# Phage head-tail joining protein: nanobody mutation notebook

Target, phage head-tail joining protein from unclassified Bradyrhizobium (possibly one domain of it): MWTKSDLDKLDAAIATGASSVQFGSGDNAHRTEFRSLEQMLTIRRLIIADVYGTTSPVTYVSHTRD

Starting nanobody, numbered sequentially from its first residue: QVQLVESGGGLVQPRGSLRLSCAASGFLSLIDSISWYRQAPGKEREMVSTILIRNGVTNYSDSVKGRFTISRDNAKNTVYLHMNSLKPEDTAVYYCNAFYGDEHPWGQGTQVTVSS

Predicted complex (target, then binder):
């Protein structure tokens, strides 16, 4: 559901202090309004879990393609 | 399991400066984000500043923007909050909190008192 592009968009919003983020692309694009930075960080954790699957997000990429 | 320990609090005069430390017991590079919060007596805890550890992105609340700076030192597994131009309204217990996978540990807190 979530993608790496969604994570990048969220991180860009955190950097600028924006509270609204457009996730997705094309027909799946949608805008989400966050109430707080805490909510953004909570959602960020879910995005990381989705993007990196069941492996630890912390591995930043002890990538195994196999 | 990651444990967080804050230090560096104390009594300081207005317009003074103070540096808080949040030391992590594990590898800092394994943590998604570290945030500083503060809580004054009788008030709700509020977020002060956040750093996304792996890419260095930072955020500041409006009340501290331009006065406080968050930074990290991966070699020491420590995040710092540099507080400048301190005001009496900055008086609070300051806590650090981490997002470490599904764990969100908190430190014990360090008291900052800005008086006179």
């Amino acid at each position: 559901m979530w993608t790496k592009s969604d994570l990048d968009k969220l991180d860009a919003a955190i950097a600028t202090g924006a509270s609204s983020v457009q996730f997705g692309s094309g027909d799946n694009a949608h805008r989400t309004e966050f109430r707080s930075l805490e909510q953004m960080l909570t959602i960020r954790r879910l995005i990381i879990a989705d993007v990196y699957g069941t492996t630890s997000p912390v591995t930043y990429v002890s990538h195994t393609r196999d | 399991q990651v444990q967080l320990v804050e230090s560096g609090g104390g009594l300081v005069q207005p317009r003074g400066s103070l540096r808080l430390s949040c030391a992590a017991s594990g590898f800092l590079s394994l943590i998604d984000s570290i945030s500083w919060y503060r809580q004054a007596p009788g008030k709700e805890r509020e977020m002060v500043s956040t750093i996304l550890i792996r890419n260095g992105v930072t955020n500041y609340s409006d009340s501290v923007k331009g006065r406080f700076t968050i930074s990290r030192d991966n070699a020491k597994n420590t995040v710092y909050l540099h507080m400048n131009s301190l005001k009496p309204e900055d008086t609070a217990v300051y806590y650090c909190n981490a997002f470490y996978g599904d764990e969100h540990p908190w430190g014990q807190g360090t008291q900052v008192t800005v008086s006179s």

Everything reported here about structure and binding was computed; none of it was measured.

## 1. D32F

Annotation for the mutant: D32F was predicted to make it bind the target much worse. The starting design was kept as the parent.

D32 sat in CDR1, lightly touching R44 and I48 on a target helix. With phenylalanine there, the model settled on no placement it could trust, so no new contacts could be read. The likely reason was charge: an acid suits a surface carrying arginines, and phenylalanine cannot replace it.

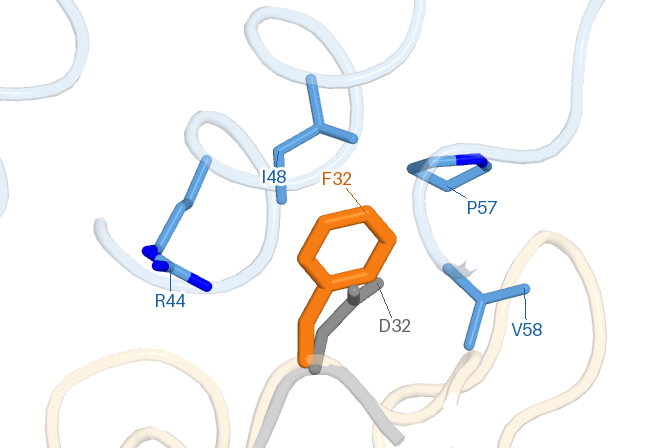
Close-up of D32F laid onto the parent's pose, with the old side chain in gray, the new one in orange and target residues R44, I48, P57 and V58 in blue. Dashes in these pictures mark polar contacts in a single prediction; the description keeps to bonds found in a majority of the models.

## 2. S33A

The predicted effect of S33A on binding was negative, though less severely so than that of D32F. The parent stayed as it was.

S33, also in CDR1, had only a light contact with target L41. A33 packed against L41 more fully, but the nanobody shifted in its modelled pose. Y37 no longer packed on E38, and L52 lost its packing on D11. The local gain probably did not repay those losses elsewhere.

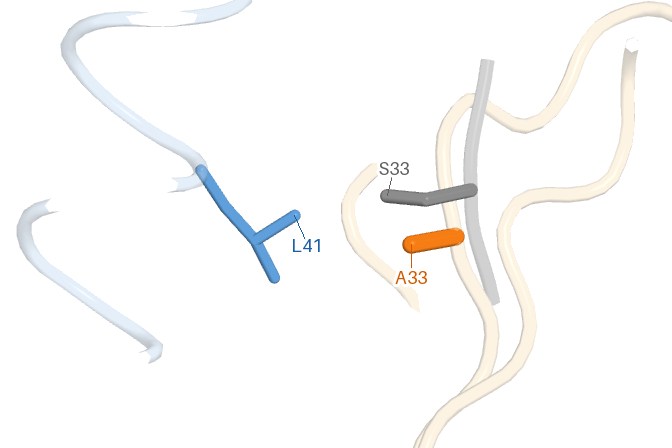
Close-up of S33A beside target residue L41.

## 3. S29F

With S29F made, binding to the target would probably be improved. This mutant became the new parent.

S29, in CDR1, had made no steady contact with the target. F29 packed on V61, on a target helix. R54 also came to pack on V61, and D102 gained a hydrogen bond to T55 and packed on it, while the hydrogen bond from Y37 to E38 was lost. The plainest inference was that a large aromatic ring buried greasy surface where a small polar serine had reached nothing.

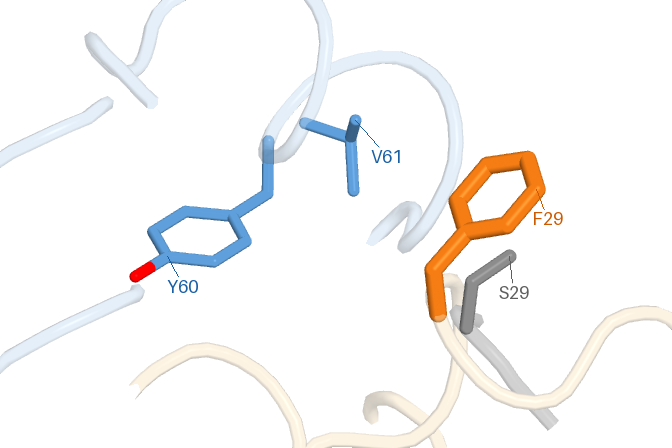
Close-up of S29F with target residues Y60 and V61.

## 4. D32N/F99G

Annotation for the mutant: D32N/F99G was predicted to make it bind much worse. The S29F parent was retained.

In the parent, D32 lay lightly against R44, I48 and Y60, while F99 in CDR3 packed on L41 and T42. The double mutant had no reliably modelled position on the target. Asparagine is close to aspartate in size but lacks its charge, and glycine has no side chain to fill the space of a phenylalanine. Either loss could have been responsible, and the pair could not be separated.

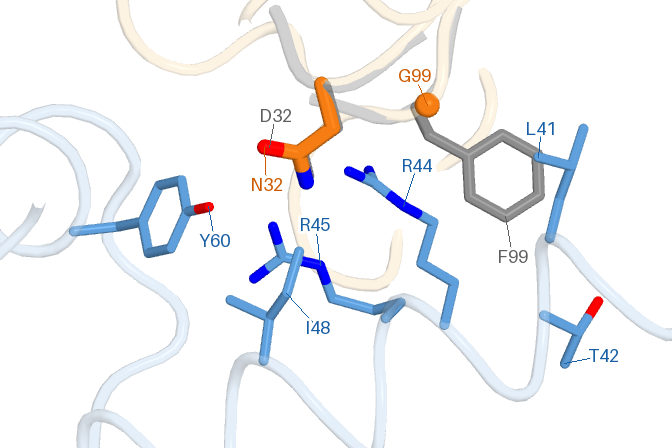
Close-up of D32N and F99G laid onto the parent's pose, with target residues L41, T42, R44, R45, I48 and Y60.

## 5. V57K/E103G

The predicted effect of V57K/E103G on binding was strongly negative, and the parent was unchanged.

V57, in CDR2, had packed on I14 and A15. K57 kept A15, exchanged I14 for D11, and so put a charged chain where a greasy one had been, which may have cost binding. E103 in CDR3 had no steady contact, and G103 only grazed R45. D32 gained packing on I48, but L30 and Y100 lost P57, and R54 lost V61. The two mutations came together, so neither could be blamed alone.

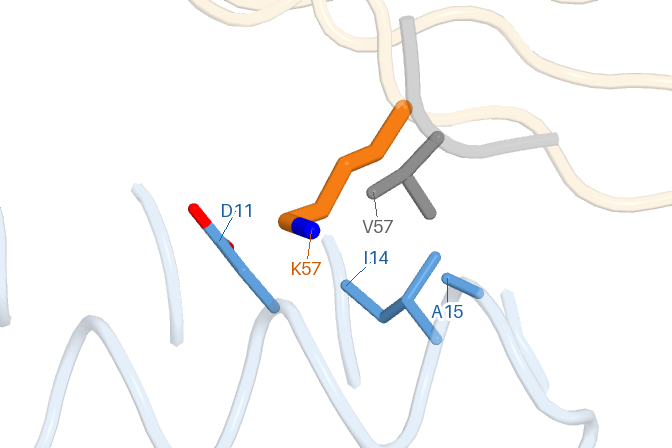
Close-up of V57K with target residues D11, I14 and A15.

## 6. L30I/I34V

With L30I/I34V made, binding would probably be left about where it was. The parent was not replaced.

L30, in CDR1, had packed on P57, V58 and V61; I30 held only V61. Residue 34 made no steady target contact either as isoleucine or as valine. F99 lost T42, and D102 lost both its hydrogen bond to T55 and its packing there. Both mutations swapped one greasy side chain for another, which may be why so little changed in the prediction.

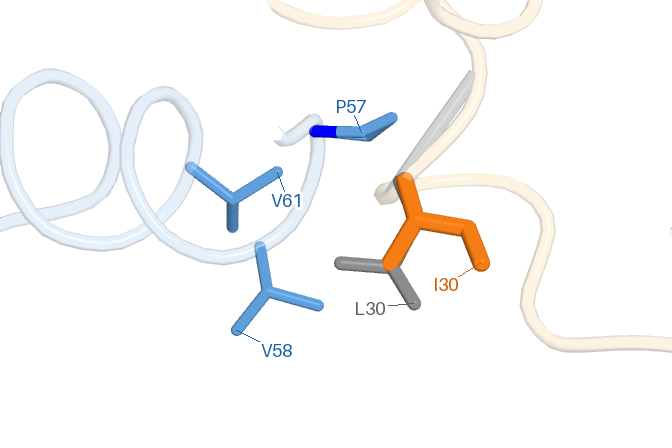
Close-up of L30I with target residues P57, V58 and V61.

## 7. G101D

Annotation for the mutant: G101D was predicted to make it bind the target no differently. The parent carried on.

G101, in CDR3, had lightly touched R45, T55 and P57. D101 packed on P57. Y37 regained a hydrogen bond to E38, while D102 lost its hydrogen bond to T55 and its packing on that residue. These gains and losses may simply have balanced.

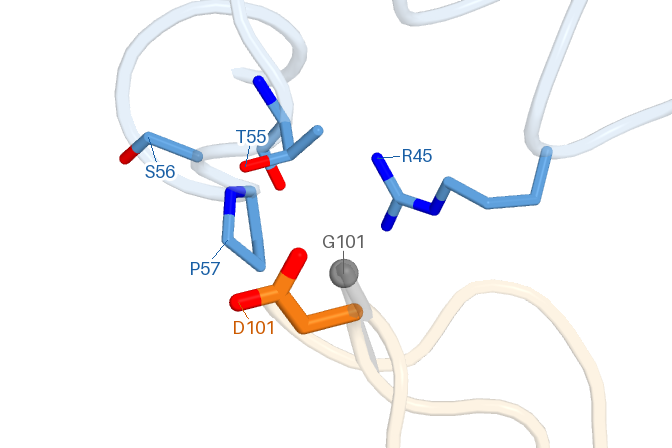
Close-up of G101D with target residues R45, T55, S56 and P57.

## 8. D32M

The predicted effect of D32M on binding was strongly negative, so the parent was kept.

M32 still grazed R44, and touched V58 in place of I48 and Y60, but the whole pose moved. The backbone of I31 formed a hydrogen bond to R44, and I31 packed on Y52. Against that, L30 lost P57 and V58, R54 lost Y60, and R54 now lay near K4, a residue of like charge. Methionine is long and flexible but uncharged, so the loss of the acid near the arginines again seemed the likeliest cause.

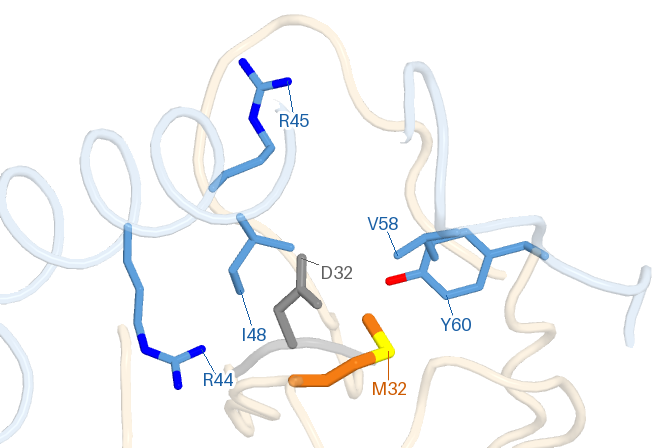
Close-up of D32M with target residues R44, R45, I48, V58 and Y60.

## 9. S33L/V57L

With S33L/V57L made, binding would probably be badly compromised. The parent remained in place.

S33 had lightly touched L41, and V57 had packed on I14 and A15. The double mutant gave no dependable modelled pose. Both new side chains were larger than the old, and crowding is a reasonable suspicion, but which leucine did the harm could not be told.

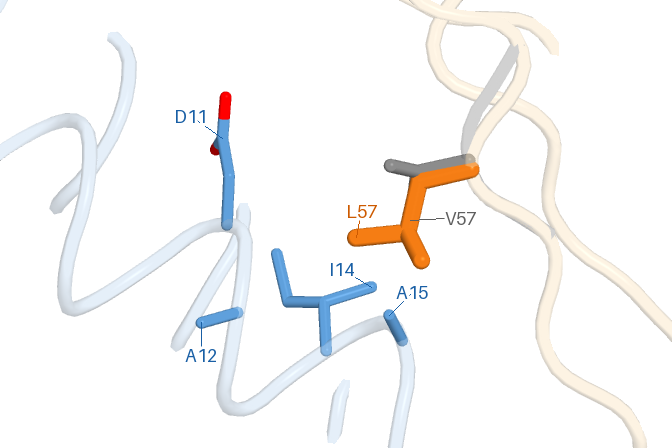
Close-up of V57L laid onto the parent's pose, with target residues D11, A12, I14 and A15.

## 10. L30I

Annotation for the mutant: L30I was predicted to make it bind about as well as before. The parent did not change.

This was the CDR1 mutation of trial 6 without its partner. L30 had packed on P57, V58 and V61, yet I30 kept no steady contact. F99 again lost T42, and D102 again lost T55. The contacts suggested a weaker interface, so they did not explain the neutral prediction.

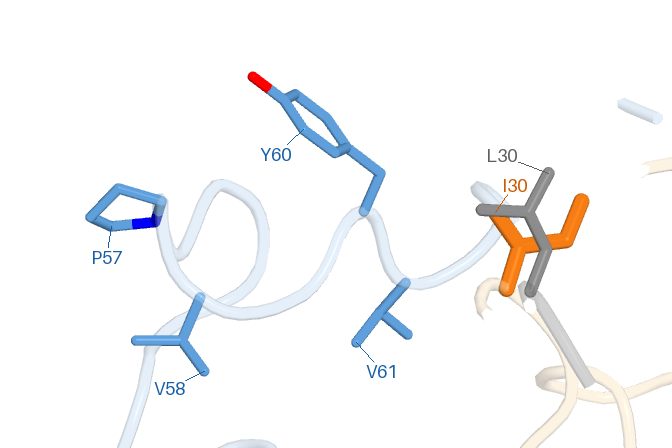
Close-up of L30I with target residues P57, V58, Y60 and V61.

## 11. L30S/V57A

The predicted effect of L30S/V57A on binding was strongly negative. The parent was carried on unaltered.

S30 gave up P57, V58 and V61 for a slight touch on S56, and A57 kept only a light touch on A15. D32 gained packing on I48 and N59 on I14, but R54 lost V61 and D102 lost T55. Both mutations trimmed greasy side chains, and the lost hydrophobic surface probably mattered, though the shares of the two could not be divided.

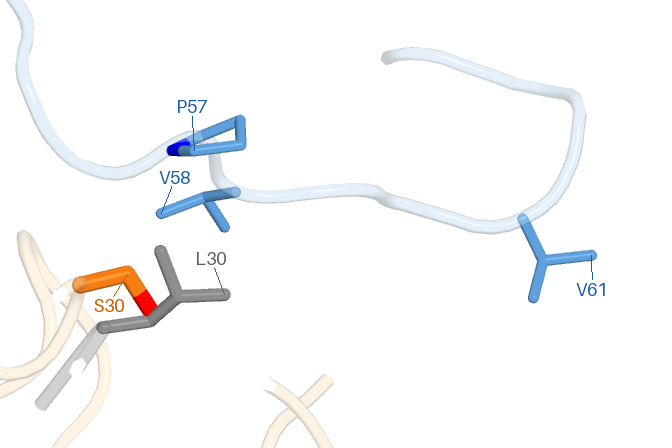
Close-up of L30S with target residues P57, V58 and V61.

## 12. T58V/D102T

With T58V/D102T made, binding would probably be improved. This mutant became the new parent, keeping S29F.

T58, in CDR2, had lightly touched I14 and A15, and V58 did the same. D102, in CDR3, had hydrogen-bonded to T55 and packed on it; T102 had no steady contact. R54 gained a hydrogen bond to Y60 but lost its packing on V61. These contacts did not account for the gain, and the two mutations were not tested apart.

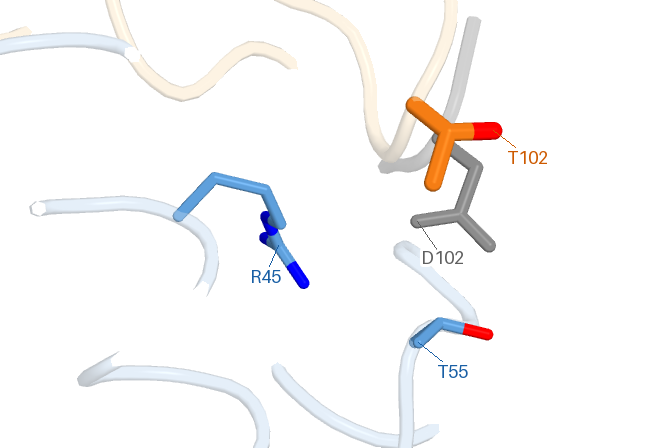
Close-up of D102T with target residues R45 and T55.

## 13. S33L/V57N

Annotation for the mutant: S33L/V57N was predicted to make it bind much worse. The parent from trial 12 stood.

S33 still lightly touched L41, and V57 now packed on A15. No trustworthy placement came from the model for this pair. Asparagine is polar and poorly matched to a greasy patch, but L33 came with it, so the cause stayed open.

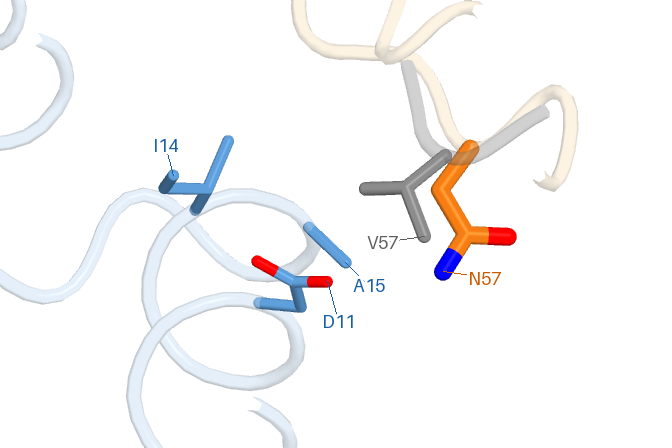
Close-up of V57N laid onto the parent's pose, with target residues D11, I14 and A15.

## 14. S33G/V57I

The predicted effect of S33G/V57I on binding was strongly negative. The parent held its place.

G33 removed the small side chain beside L41, and I57 was only slightly larger than the valine that had packed on A15. Even so, the modelled position was too uncertain to read contacts from. Isoleucine kept the greasy character of the site, so polarity there could not be the explanation; the contacts left the cause unresolved.

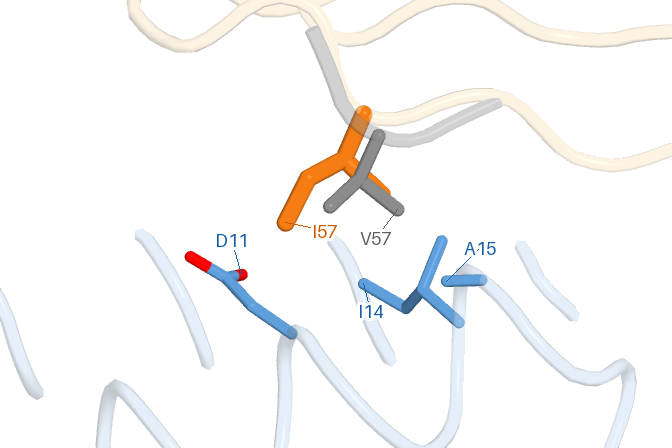
Close-up of V57I with target residues D11, I14 and A15.

## 15. R54G

With R54G made, binding would probably be untouched, or nearly so. The parent was retained.

R54, in CDR2, had hydrogen-bonded to Y60 and packed on it, but also lay close to R45, a like charge. G54 only grazed T64 and D66, while N59 gained packing on I14. Relief from the repulsion between the arginines may have offset the lost contacts with Y60.

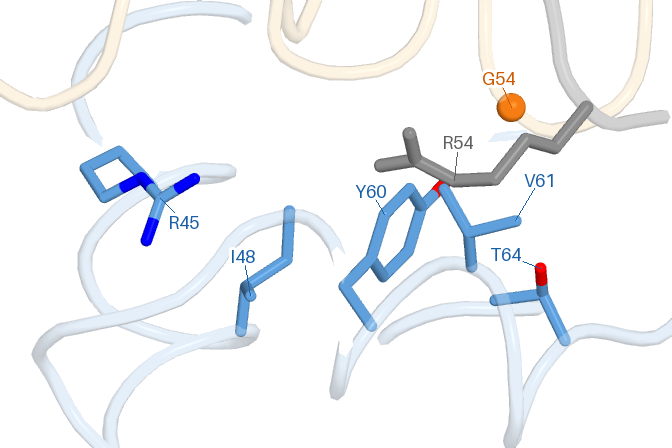
Close-up of R54G with target residues R45, I48, Y60, V61 and T64.

## 16. F99Y

Annotation for the mutant: F99Y was predicted to make it bind the target better. It became the new parent.

F99, in CDR3, had packed on L41 and T42; Y99 kept L41 and let T42 go. R54 regained packing on V61 but lost its hydrogen bond to Y60. Tyrosine preserved the aromatic ring against L41, which fits binding being maintained, but the contacts did not show where the improvement came from.

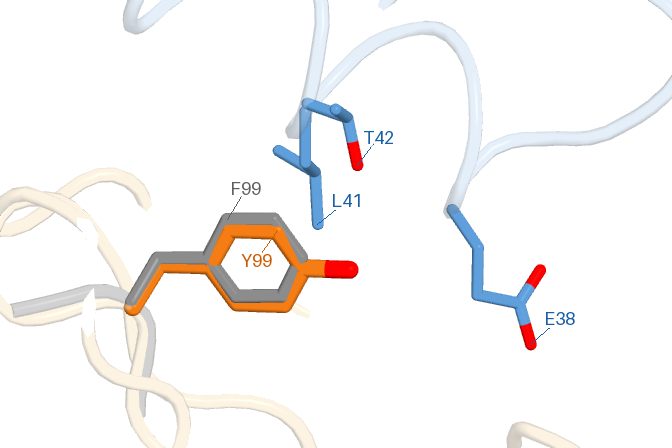
Close-up of F99Y with target residues E38, L41 and T42.

## 17. D32Y

The predicted effect of D32Y on binding was strongly negative, and the parent was left alone.

In this parent D32 formed a salt bridge with R45. The tyrosine mutant had no pose the model could support. Tyrosine has a polar hydroxyl but no negative charge to pair with the arginine, which was probably the main loss.

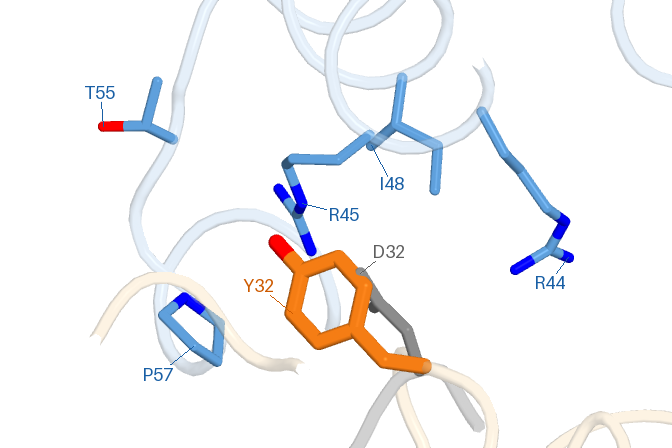
Close-up of D32Y laid onto the parent's pose, with target residues R44, R45, I48, T55 and P57.

## 18. Y99D

With Y99D made, binding would probably be severely compromised. The parent was not replaced.

Y99 had packed on L41. D99 turned to R45 instead, packing on it and forming a salt bridge. D32 gained I48, M47 gained L41 and H104 gained R45, while L30 lost V61. The new salt bridge evidently did not make up for the change, perhaps because a small charged side chain cannot cover L41 as an aromatic ring does.

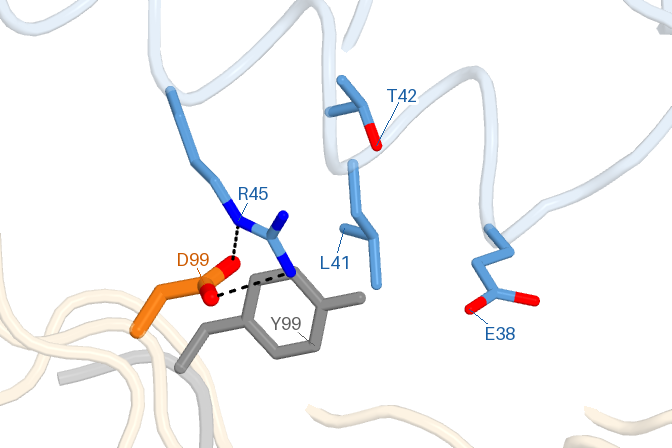
Close-up of Y99D with target residues E38, L41, T42 and R45.

## Final design

The best design was the mutant from trial 16, which carried S29F/T58V/D102T/F99Y and was predicted to bind far better than the starting nanobody: QVQLVESGGGLVQPRGSLRLSCAASGFLFLIDSISWYRQAPGKEREMVSTILIRNGVVNYSDSVKGRFTISRDNAKNTVYLHMNSLKPEDTAVYYCNAYYGTEHPWGQGTQVTVSS

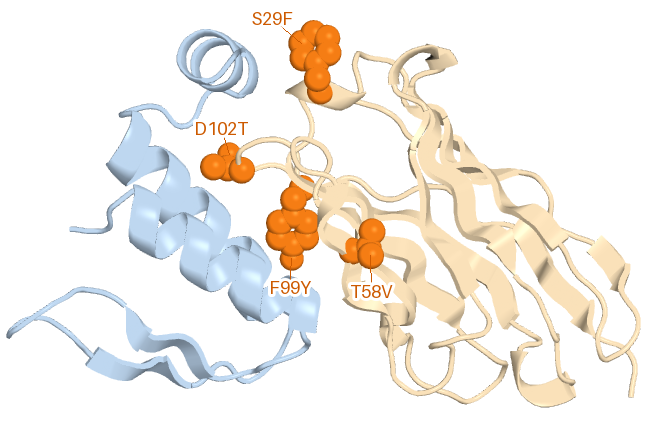
The whole final complex, with the target in pale blue, the binder in pale orange and the side chains that differ from the start as orange spheres.

## What this target wants from a binder

The predictions favor an acid at binder position 32, facing target R44 and R45. Phenylalanine, methionine and tyrosine each failed there alone, and asparagine failed alongside F99G. They also favor an aromatic at 99 against L41: tyrosine did better than phenylalanine, aspartate did much worse, and glycine failed only in company with D32N. At 29, phenylalanine on V61 was favored over serine.

Valine at 57, against I14 and A15, is best left alone. Lysine, leucine, alanine, asparagine and isoleucine all went with much worse predictions, but always beside a second mutation, so the site's own share is unproven. Serine at 33 also looks worth keeping: alanine alone was worse, while leucine and glycine were tried only with changes at 57.

Position 30 accepted isoleucine for leucine; serine was tried only with V57A, and that pair fared badly. Positions 54 and 101 tolerated the single changes tried. T58V/D102T helped as a pair, for reasons the contacts do not show. Y37, M47, T50, L52, N55 and N59 also touch the target in the final model, but none was varied, so their importance remains untested.